# Mutating a minibinder against ornithine carbamoyltransferase

The target is ornithine carbamoyltransferase chain I from Burkholderiales.

Target sequence: MLFPFEHHNFSAFHALSPQDETALVSRARLLQAASLRGALSPQLKGKKLGILCDEGSDGSESRLLFQRAAEELGAHVATIRPALSSLGSPGEVEHTARVLGRFYDALECQGMAPEIVRQIARHAEIPVYDGLACASHSTARLADLLDERTSPADNRRFVLQALLSGSVA

Starting binder: SEEARRIMADYLRSLVRFGAKHSPFALSMVELAAGHEDEGDRIELMGRSTRYLEGSPAFRRALEEDPELARNKDRLMDLVRRS

Structure prediction before any mutation:
């Protein structure tokens, strides 16, 4: 059984400790090995994850990476492009966050202002990530610690899957 | 599909009176559900939002007092079941 991060809420504000990074890499290595055997477990079966994107199309690479990572673990992924009125004031952001927390088991925010992501994370009561699948995310480099039998792109996906399986309840 | 879009639009229109007076949160919930890219997700989440609303005494009273809302809710929930 993979070790969960039960005492951590993976919000936009939570930095990983060295112990959490070590656990994350260990989990990613198990996922890598399972994938090589064709035995990847659907650990997120029955889970629904949302990708909250602004309307700007920054290329769908980060969105597709998140979607593939979660779907390979058995989750359903939905993409939301909220109306500007839903994010137009702190009160509207609070309502939107609470709604999203009833819809989803976790949220990935991409291309959104950090203050809005922080407000969503404050009120959603589920894990909220700030560009977890973006190339600039601090955990992206942990893919370099995995076995080179799988490509760098695959290794990035395994790190992402380790994060998801360790944080999504 | 055009039928699904019509059903969802009619329901949202009916909800405006309820949401504006009794529950801005409930209106936000249905509007956010309707804002999803995938039609299957829109249908599912509008259904989830509606089931949440059915737990509200204010919404149940609104269904009794507004036959158009009640009919549009039933049409939506039938769409949810068929999807």
């Amino acid at each position: 059984m993979l070790f969960p991060f039960e005492h951590h809420n993976f919000s936009a504000f939570h930095a990983l400790s060295p112990q959490d990074e070590t656990a994350l890499v260990s989990r990613a290595r198990l996922l890598q090995a399972a994938s090589l055997r064709g035995a990847l477990s659907p650990q997120l079966k029955g889970k629904k994850l949302g990708i909250l994107c602004d309307e700007g199309s920054d290329g769908s690479e980060s969105r597709l990476l998140f979607q593939r990572a979660a779907e390979e673990l058995g989750a359903h992924v939905a993409t939301i492009r909220p109306a500007l009125s839903s994010l137009g004031s702190p009160g509207e952001v609070e309502h939107t966050a609470r709604v999203l927390g009833r819809f989803y088991d976790a949220l990935e925010c991409q291309g959104m202002a950090p203050e809005i992501v922080r407000q969503i994370a404050r009120h959603a009561e589920i894990p909220v990530y700030d560009g977890l699948a973006c190339a600039s995310h601090s955990t992206a480099r942990l893919a370099d610690l995995l076995d080179e039998r799988t490509s760098p792109a695959d290794n990035r996906r395994f790190v992402l899957q380790a994060l998801l399986s360790g944080s999504v309840a | 599909s055009e039928e699904a879009r019509r059903i969802m639009a009619d329901y949202l229109r009916s909800l405006v009176r309820f949401g504006a007076k009794h529950s801005p949160f409930a209106l936000s919930m249905v509007e956010l559900a309707a804002g999803h890219e995938d039609e299957g997700d829109r249908i599912e989440l509008m259904g989830r939002s509606t089931r949440y609303l059915e737990g509200s005494p204010a919404f149940r009273r609104a269904l009794e007092e507004d036959p158009e809302l009640a009919r549009n809710k039933d049409r939506l929930m039938d769409l949810v079941r068929r999807s």

All structures and binding outcomes here are computed predictions, not measurements.

## Glu31Val

Glu31, in the binder's second helix, makes no steady contact with the target. Is Glu31Val enhancing, neutral or detrimental for predicted affinity?

Prediction: Strongly enhancing, and this mutant becomes the working design. Val31 rests against target Ser86, while binder Pro24 and Ser28 gain contact with target His95. A compact, uncharged side chain may let the helix settle better.

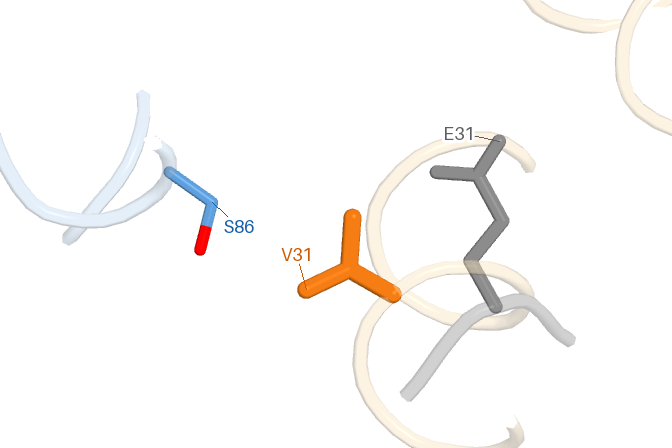
Glu31Val near target Ser86, with the old side chain gray, the new one orange and the target blue. Throughout, dashed lines are the polar contacts of just the one model drawn; the description keeps to bonds found in a majority of the models.

## Leu32Val

Next along the helix, Leu32 lies against target Thr96, Val99 and Leu100. Would you expect Leu32Val to help the binder engage?

Prediction: No, engagement seems unaffected, so the working design keeps leucine. Valine reaches the same residues, suggesting that either hydrophobic side chain suits this patch.

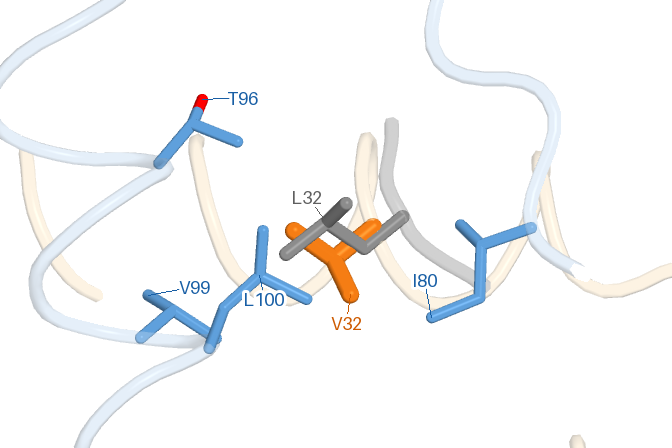
Leu32Val beside target Ile80, Thr96, Val99 and Leu100.

## Val31Lys and Asp41Gly

Binder Val31 touches target Ser86. Asp41, in the binder's third helix, hydrogen-bonds to target His76 and touches Ala78. Which way does predicted affinity move with Val31Lys plus Asp41Gly?

Prediction: Sharply downward. Lys31 forms a salt bridge with target Glu92, but Gly41 holds no steady contact and may loosen its helix. Either mutation could be responsible.

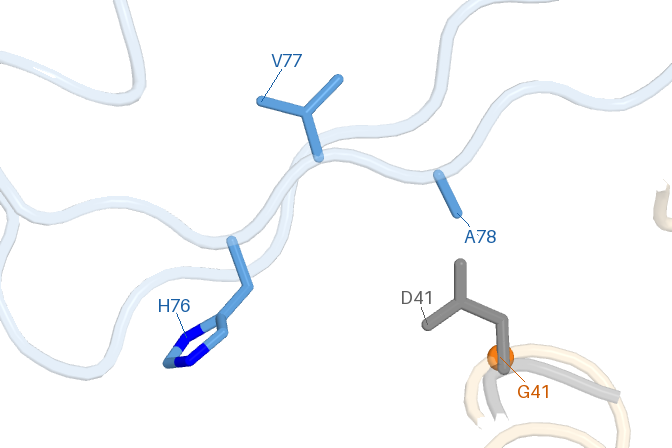
Asp41Gly near target His76, Val77 and Ala78.

## Tyr52Glu

Tyr52, in the third helix, leans on target Arg102. If the binder carried Tyr52Glu, would its modelled binding get stronger?

Prediction: No, it would weaken. Glu52 forms a salt bridge with Arg102, but charge pairing may not make up for losing a broad ring against the arginine.

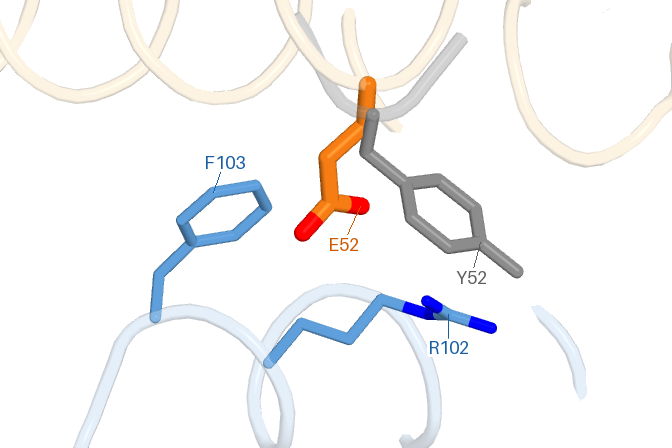
Tyr52Glu beside target Arg102 and Phe103.

## Leu32Pro and Gly35Ser

In the second helix, Leu32 meets target Thr96, Val99 and Leu100, and Gly35 shares a backbone hydrogen bond with target Arg81. How would you classify Leu32Pro plus Gly35Ser: enhancing, neutral or detrimental?

Prediction: Severely detrimental. No reliable bound arrangement emerges. Proline's tendency to break helices is a plausible cause, though its effect cannot be separated from serine's.

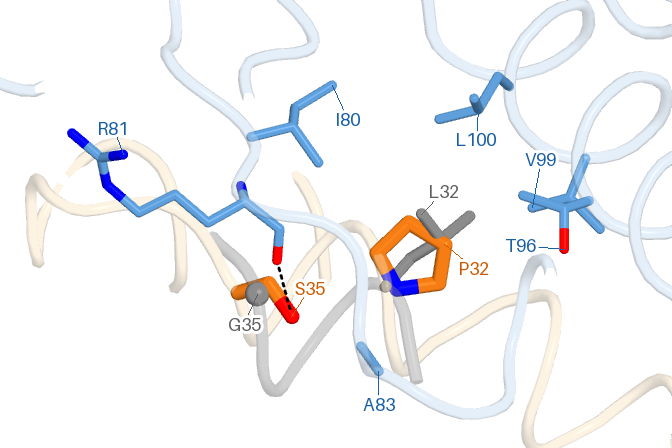
Leu32Pro and Gly35Ser with target Arg81, Thr96, Val99 and Leu100.

## Glu37Leu

Binder loop residue Glu37 lies against target Thr79, hydrogen-bonds to it backbone to backbone, and forms a salt bridge with target Arg81. Should Glu37Leu help engagement?

Prediction: No, it should hinder engagement greatly. The mutant cannot be placed on the target with confidence. Leucine could still make the backbone bond, so the lost charge is the likelier problem.

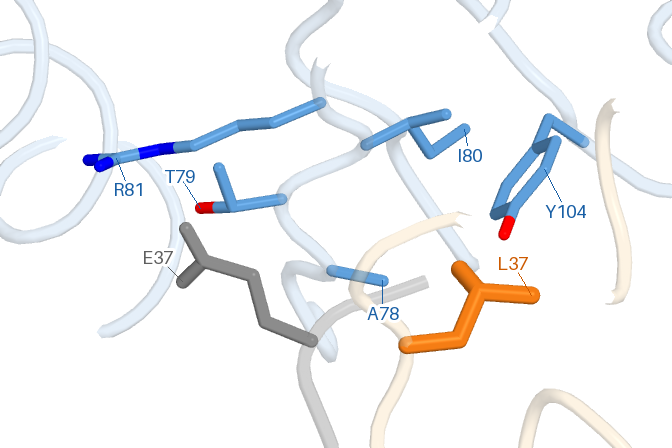
Glu37Leu near target Thr79, Ile80 and Arg81.

## Ser28Ala and Tyr52His

Ser28, in the second helix, touches target His95 and hydrogen-bonds to Thr96, while binder Tyr52 rests on target Arg102. Where does predicted affinity go with Ser28Ala plus Tyr52His?

Prediction: It stays about level, and neither mutation is kept. Ala28 still touches His95, and the His52 ring still meets Arg102. Serine's hydrogen bonds look dispensable, unless the two mutations offset each other.

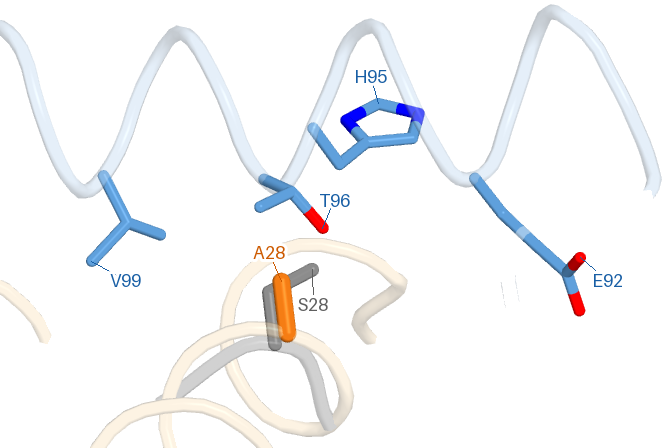
Ser28Ala beside target His95, Thr96 and Val99.

## Phe25Thr and Asp41Val

Phe25, in the second helix, sits against target Val99 and Arg102, and binder Asp41 hydrogen-bonds to target His76. With Phe25Thr and Asp41Val, would modelled binding strengthen?

Prediction: No, it would weaken greatly, leaving no trustworthy model of the complex. Threonine lacks the ring's broad surface, and valine's side chain cannot hydrogen-bond. Either loss, or both, may matter.

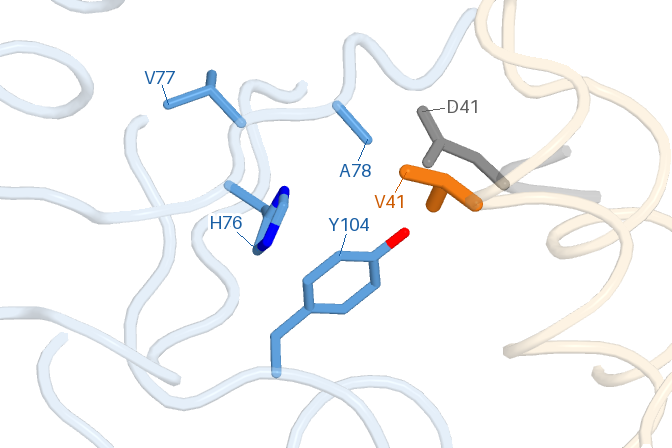
Asp41Val near target His76, Ala78 and Tyr104.

## Phe25Tyr

Phe25Tyr adds a hydroxyl to the binder ring that meets target Val99 and Arg102. Is the expected effect on affinity enhancing, neutral or detrimental?

Prediction: Detrimental. Tyr25 keeps both partners. Binder Ser28 loses its hydrogen bonds to target Thr96, but that also happens with the neutral Leu32Val, so the contacts offer no clear explanation.

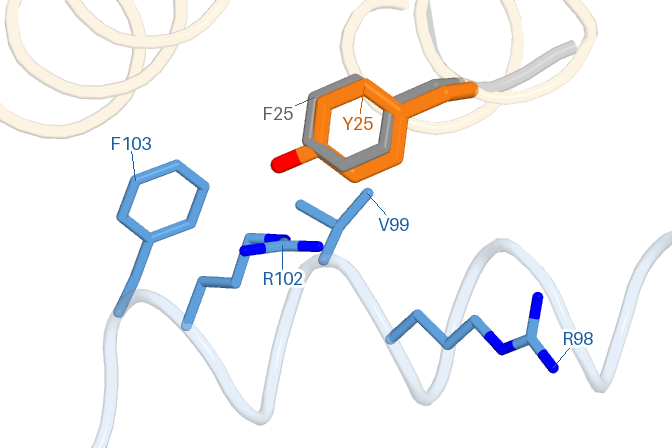
Phe25Tyr among target Arg98, Val99, Arg102 and Phe103.

## Ser28Gly

Binder Ser28 contacts target His95 and hydrogen-bonds to Thr96. Would you expect Ser28Gly to help the binder engage?

Prediction: Yes, it should help, and Gly28 joins Val31 in the working design. Glycine only grazes target His95, Thr96 and Val99, but binder Met29 now reaches Val99, and binder Tyr52 reaches target Phe103. Removing the side chain may allow a closer fit.

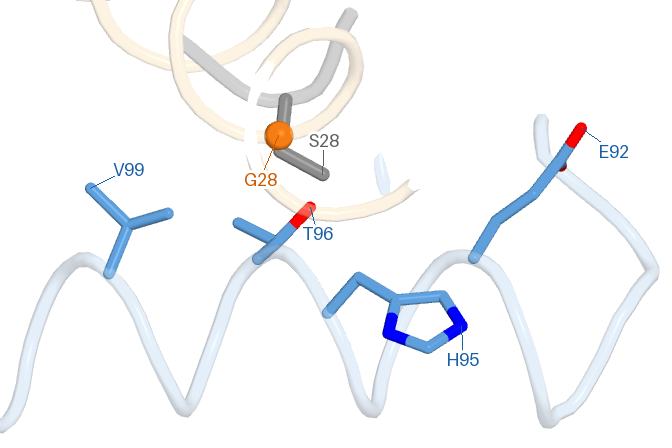
Ser28Gly beside target His95, Thr96 and Val99.

## Val31Leu

In the working design, Val31 now just brushes target Pro82, Leu84 and Thr96. In which direction does Val31Leu move predicted affinity?

Prediction: Steeply downward. Leu31 skims target Leu87 and Thr96, and the contacts just gained by binder Met29 and Tyr52 disappear. The longer side chain may prop the surfaces apart.

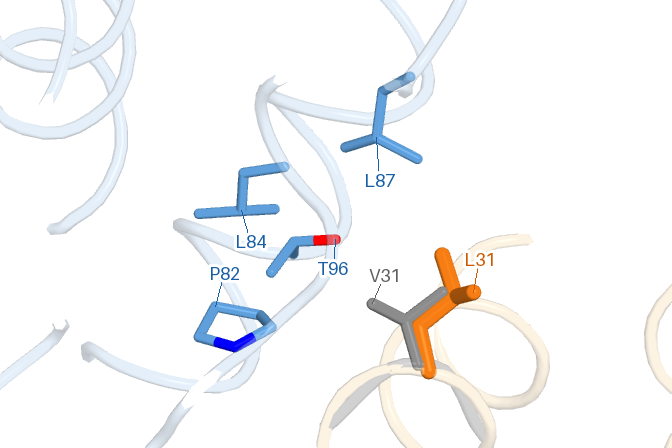
Val31Leu among target Pro82, Leu84, Leu87 and Thr96.

## Leu32Lys

Binder Leu32 still nestles against target Thr96, Val99 and Leu100. Would a binder carrying Leu32Lys be expected to bind more strongly?

Prediction: No, it would bind far more weakly. Its position on the target becomes uncertain, probably because burying a charge in this largely nonpolar patch is costly.

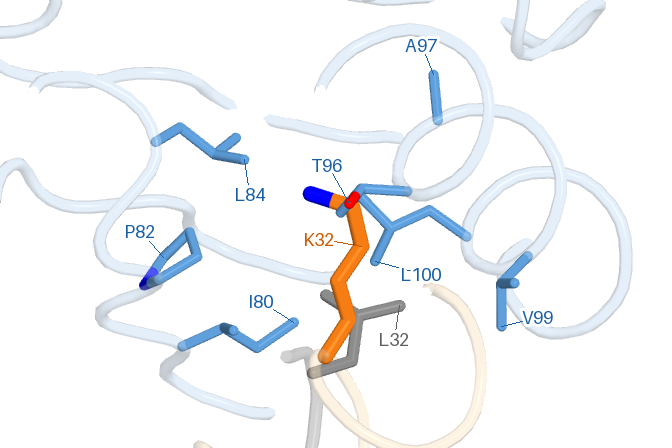
Leu32Lys, laid onto the earlier design's pose, near target Ile80, Thr96, Val99 and Leu100.

## Leu32Val and Leu45Phe

Binder Leu32 touches target Thr96, Val99 and Leu100, while Leu45, in the third helix, touches target Phe103. Are Leu32Val and Leu45Phe together enhancing, neutral or detrimental?

Prediction: Enhancing, and both enter the working design. Val32 contacts target Ile80, Val99 and Leu100, and Phe45 spans Val99 and Phe103. Leu32Val alone is neutral in an earlier background, which points to the new ring, though the smaller valine may help accommodate it.

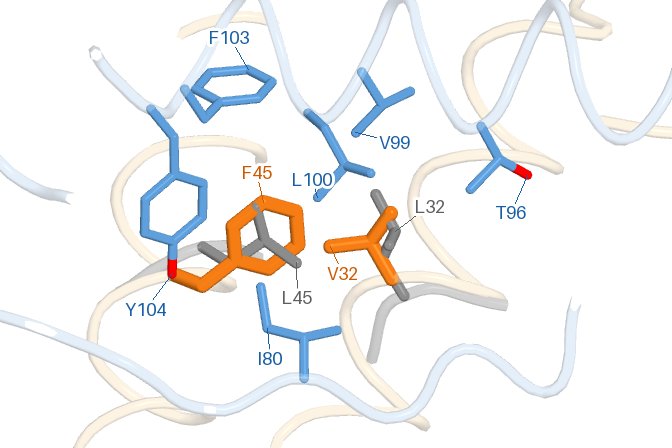
Leu32Val and Leu45Phe with target Ile80, Val99, Leu100 and Phe103.

## Ser49Trp

Ser49, a turn further along the third helix, touches target Phe103. Is Ser49Trp likely to help engagement?

Prediction: No, it should be a major hindrance. Trp49 reaches target Val99 and Arg102, but binder Phe25, Met29 and Val31 lose contact with target Phe103, Val99 and Pro82, respectively. The bulky indole probably disrupts the surrounding fit.

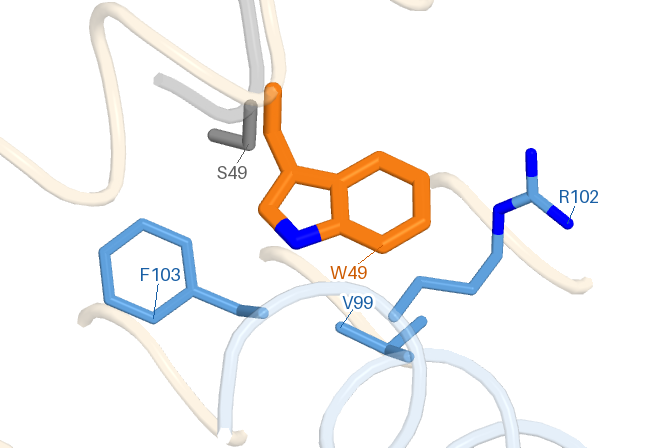
Ser49Trp beside target Val99, Arg102 and Phe103.

## Asp41Tyr and Phe45Met

Binder Asp41 hydrogen-bonds to target His76 and touches Ala78, while binder Phe45 covers target Val99 and Phe103. Which way does predicted affinity shift with Asp41Tyr plus Phe45Met?

Prediction: Far downward, with no dependable complex to inspect. Tyrosine may crowd His76, and methionine may fill the ring's space poorly, but neither is tested alone.

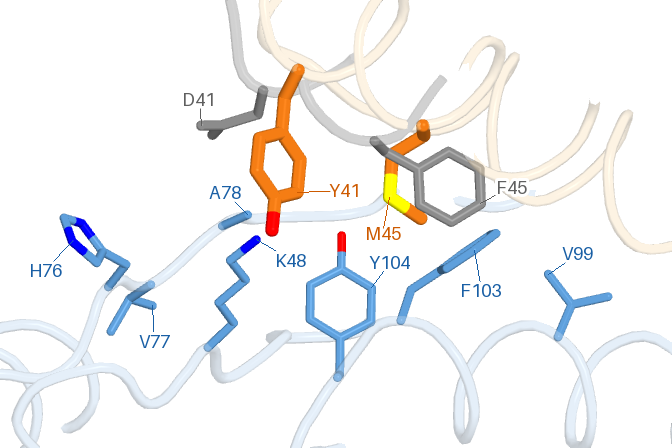
Asp41Tyr and Phe45Met with target His76, Ala78, Val99 and Phe103.

## The final design

The best design carries Ser28Gly, Glu31Val, Leu32Val and Leu45Phe. Its interface is modelled with confidence, and it is predicted to bind far better than the starting binder.

Final sequence: SEEARRIMADYLRSLVRFGAKHSPFALGMVVVAAGHEDEGDRIEFMGRSTRYLEGSPAFRRALEEDPELARNKDRLMDLVRRS

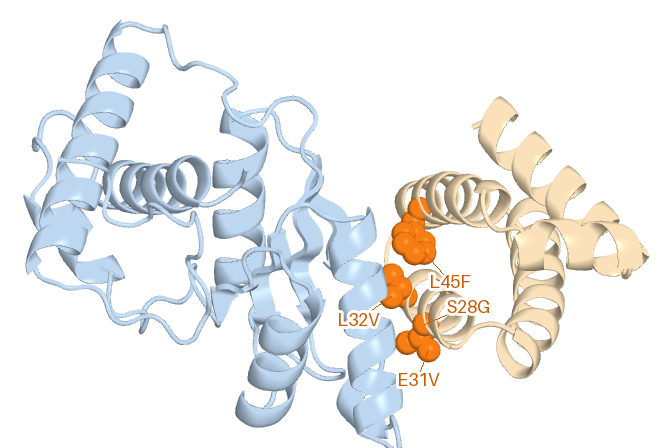
The final complex, with the target pale blue, the binder pale orange and side chains that differ from the start as orange spheres.

## What this target wants

The predictions favor hydrophobic cover for target Val99, Leu100 and Phe103: phenylalanine at binder position 25, valine or leucine at 32, and phenylalanine at 45, modelled only alongside Val32. Nearby binder positions do best small, with glycine at 28, valine at 31 and serine at 49. Against target Arg102, a ring at 52 is preferred to glutamate.

Around this core, the models support keeping binder Glu37 for target Arg81 and probably Asp41 for target His76, although Asp41 is never mutated alone. Binder His36, Glu44 and Arg48 make polar contacts with target Tyr104, Lys48 and the Phe103 backbone, respectively, but their importance is untested.

The predictions argue against tyrosine at binder position 25, longer side chains at 31, lysine and probably proline at 32, leucine at 37 and tryptophan at 49. Overall, they favor a close fit across both helices over a new contact at any one position.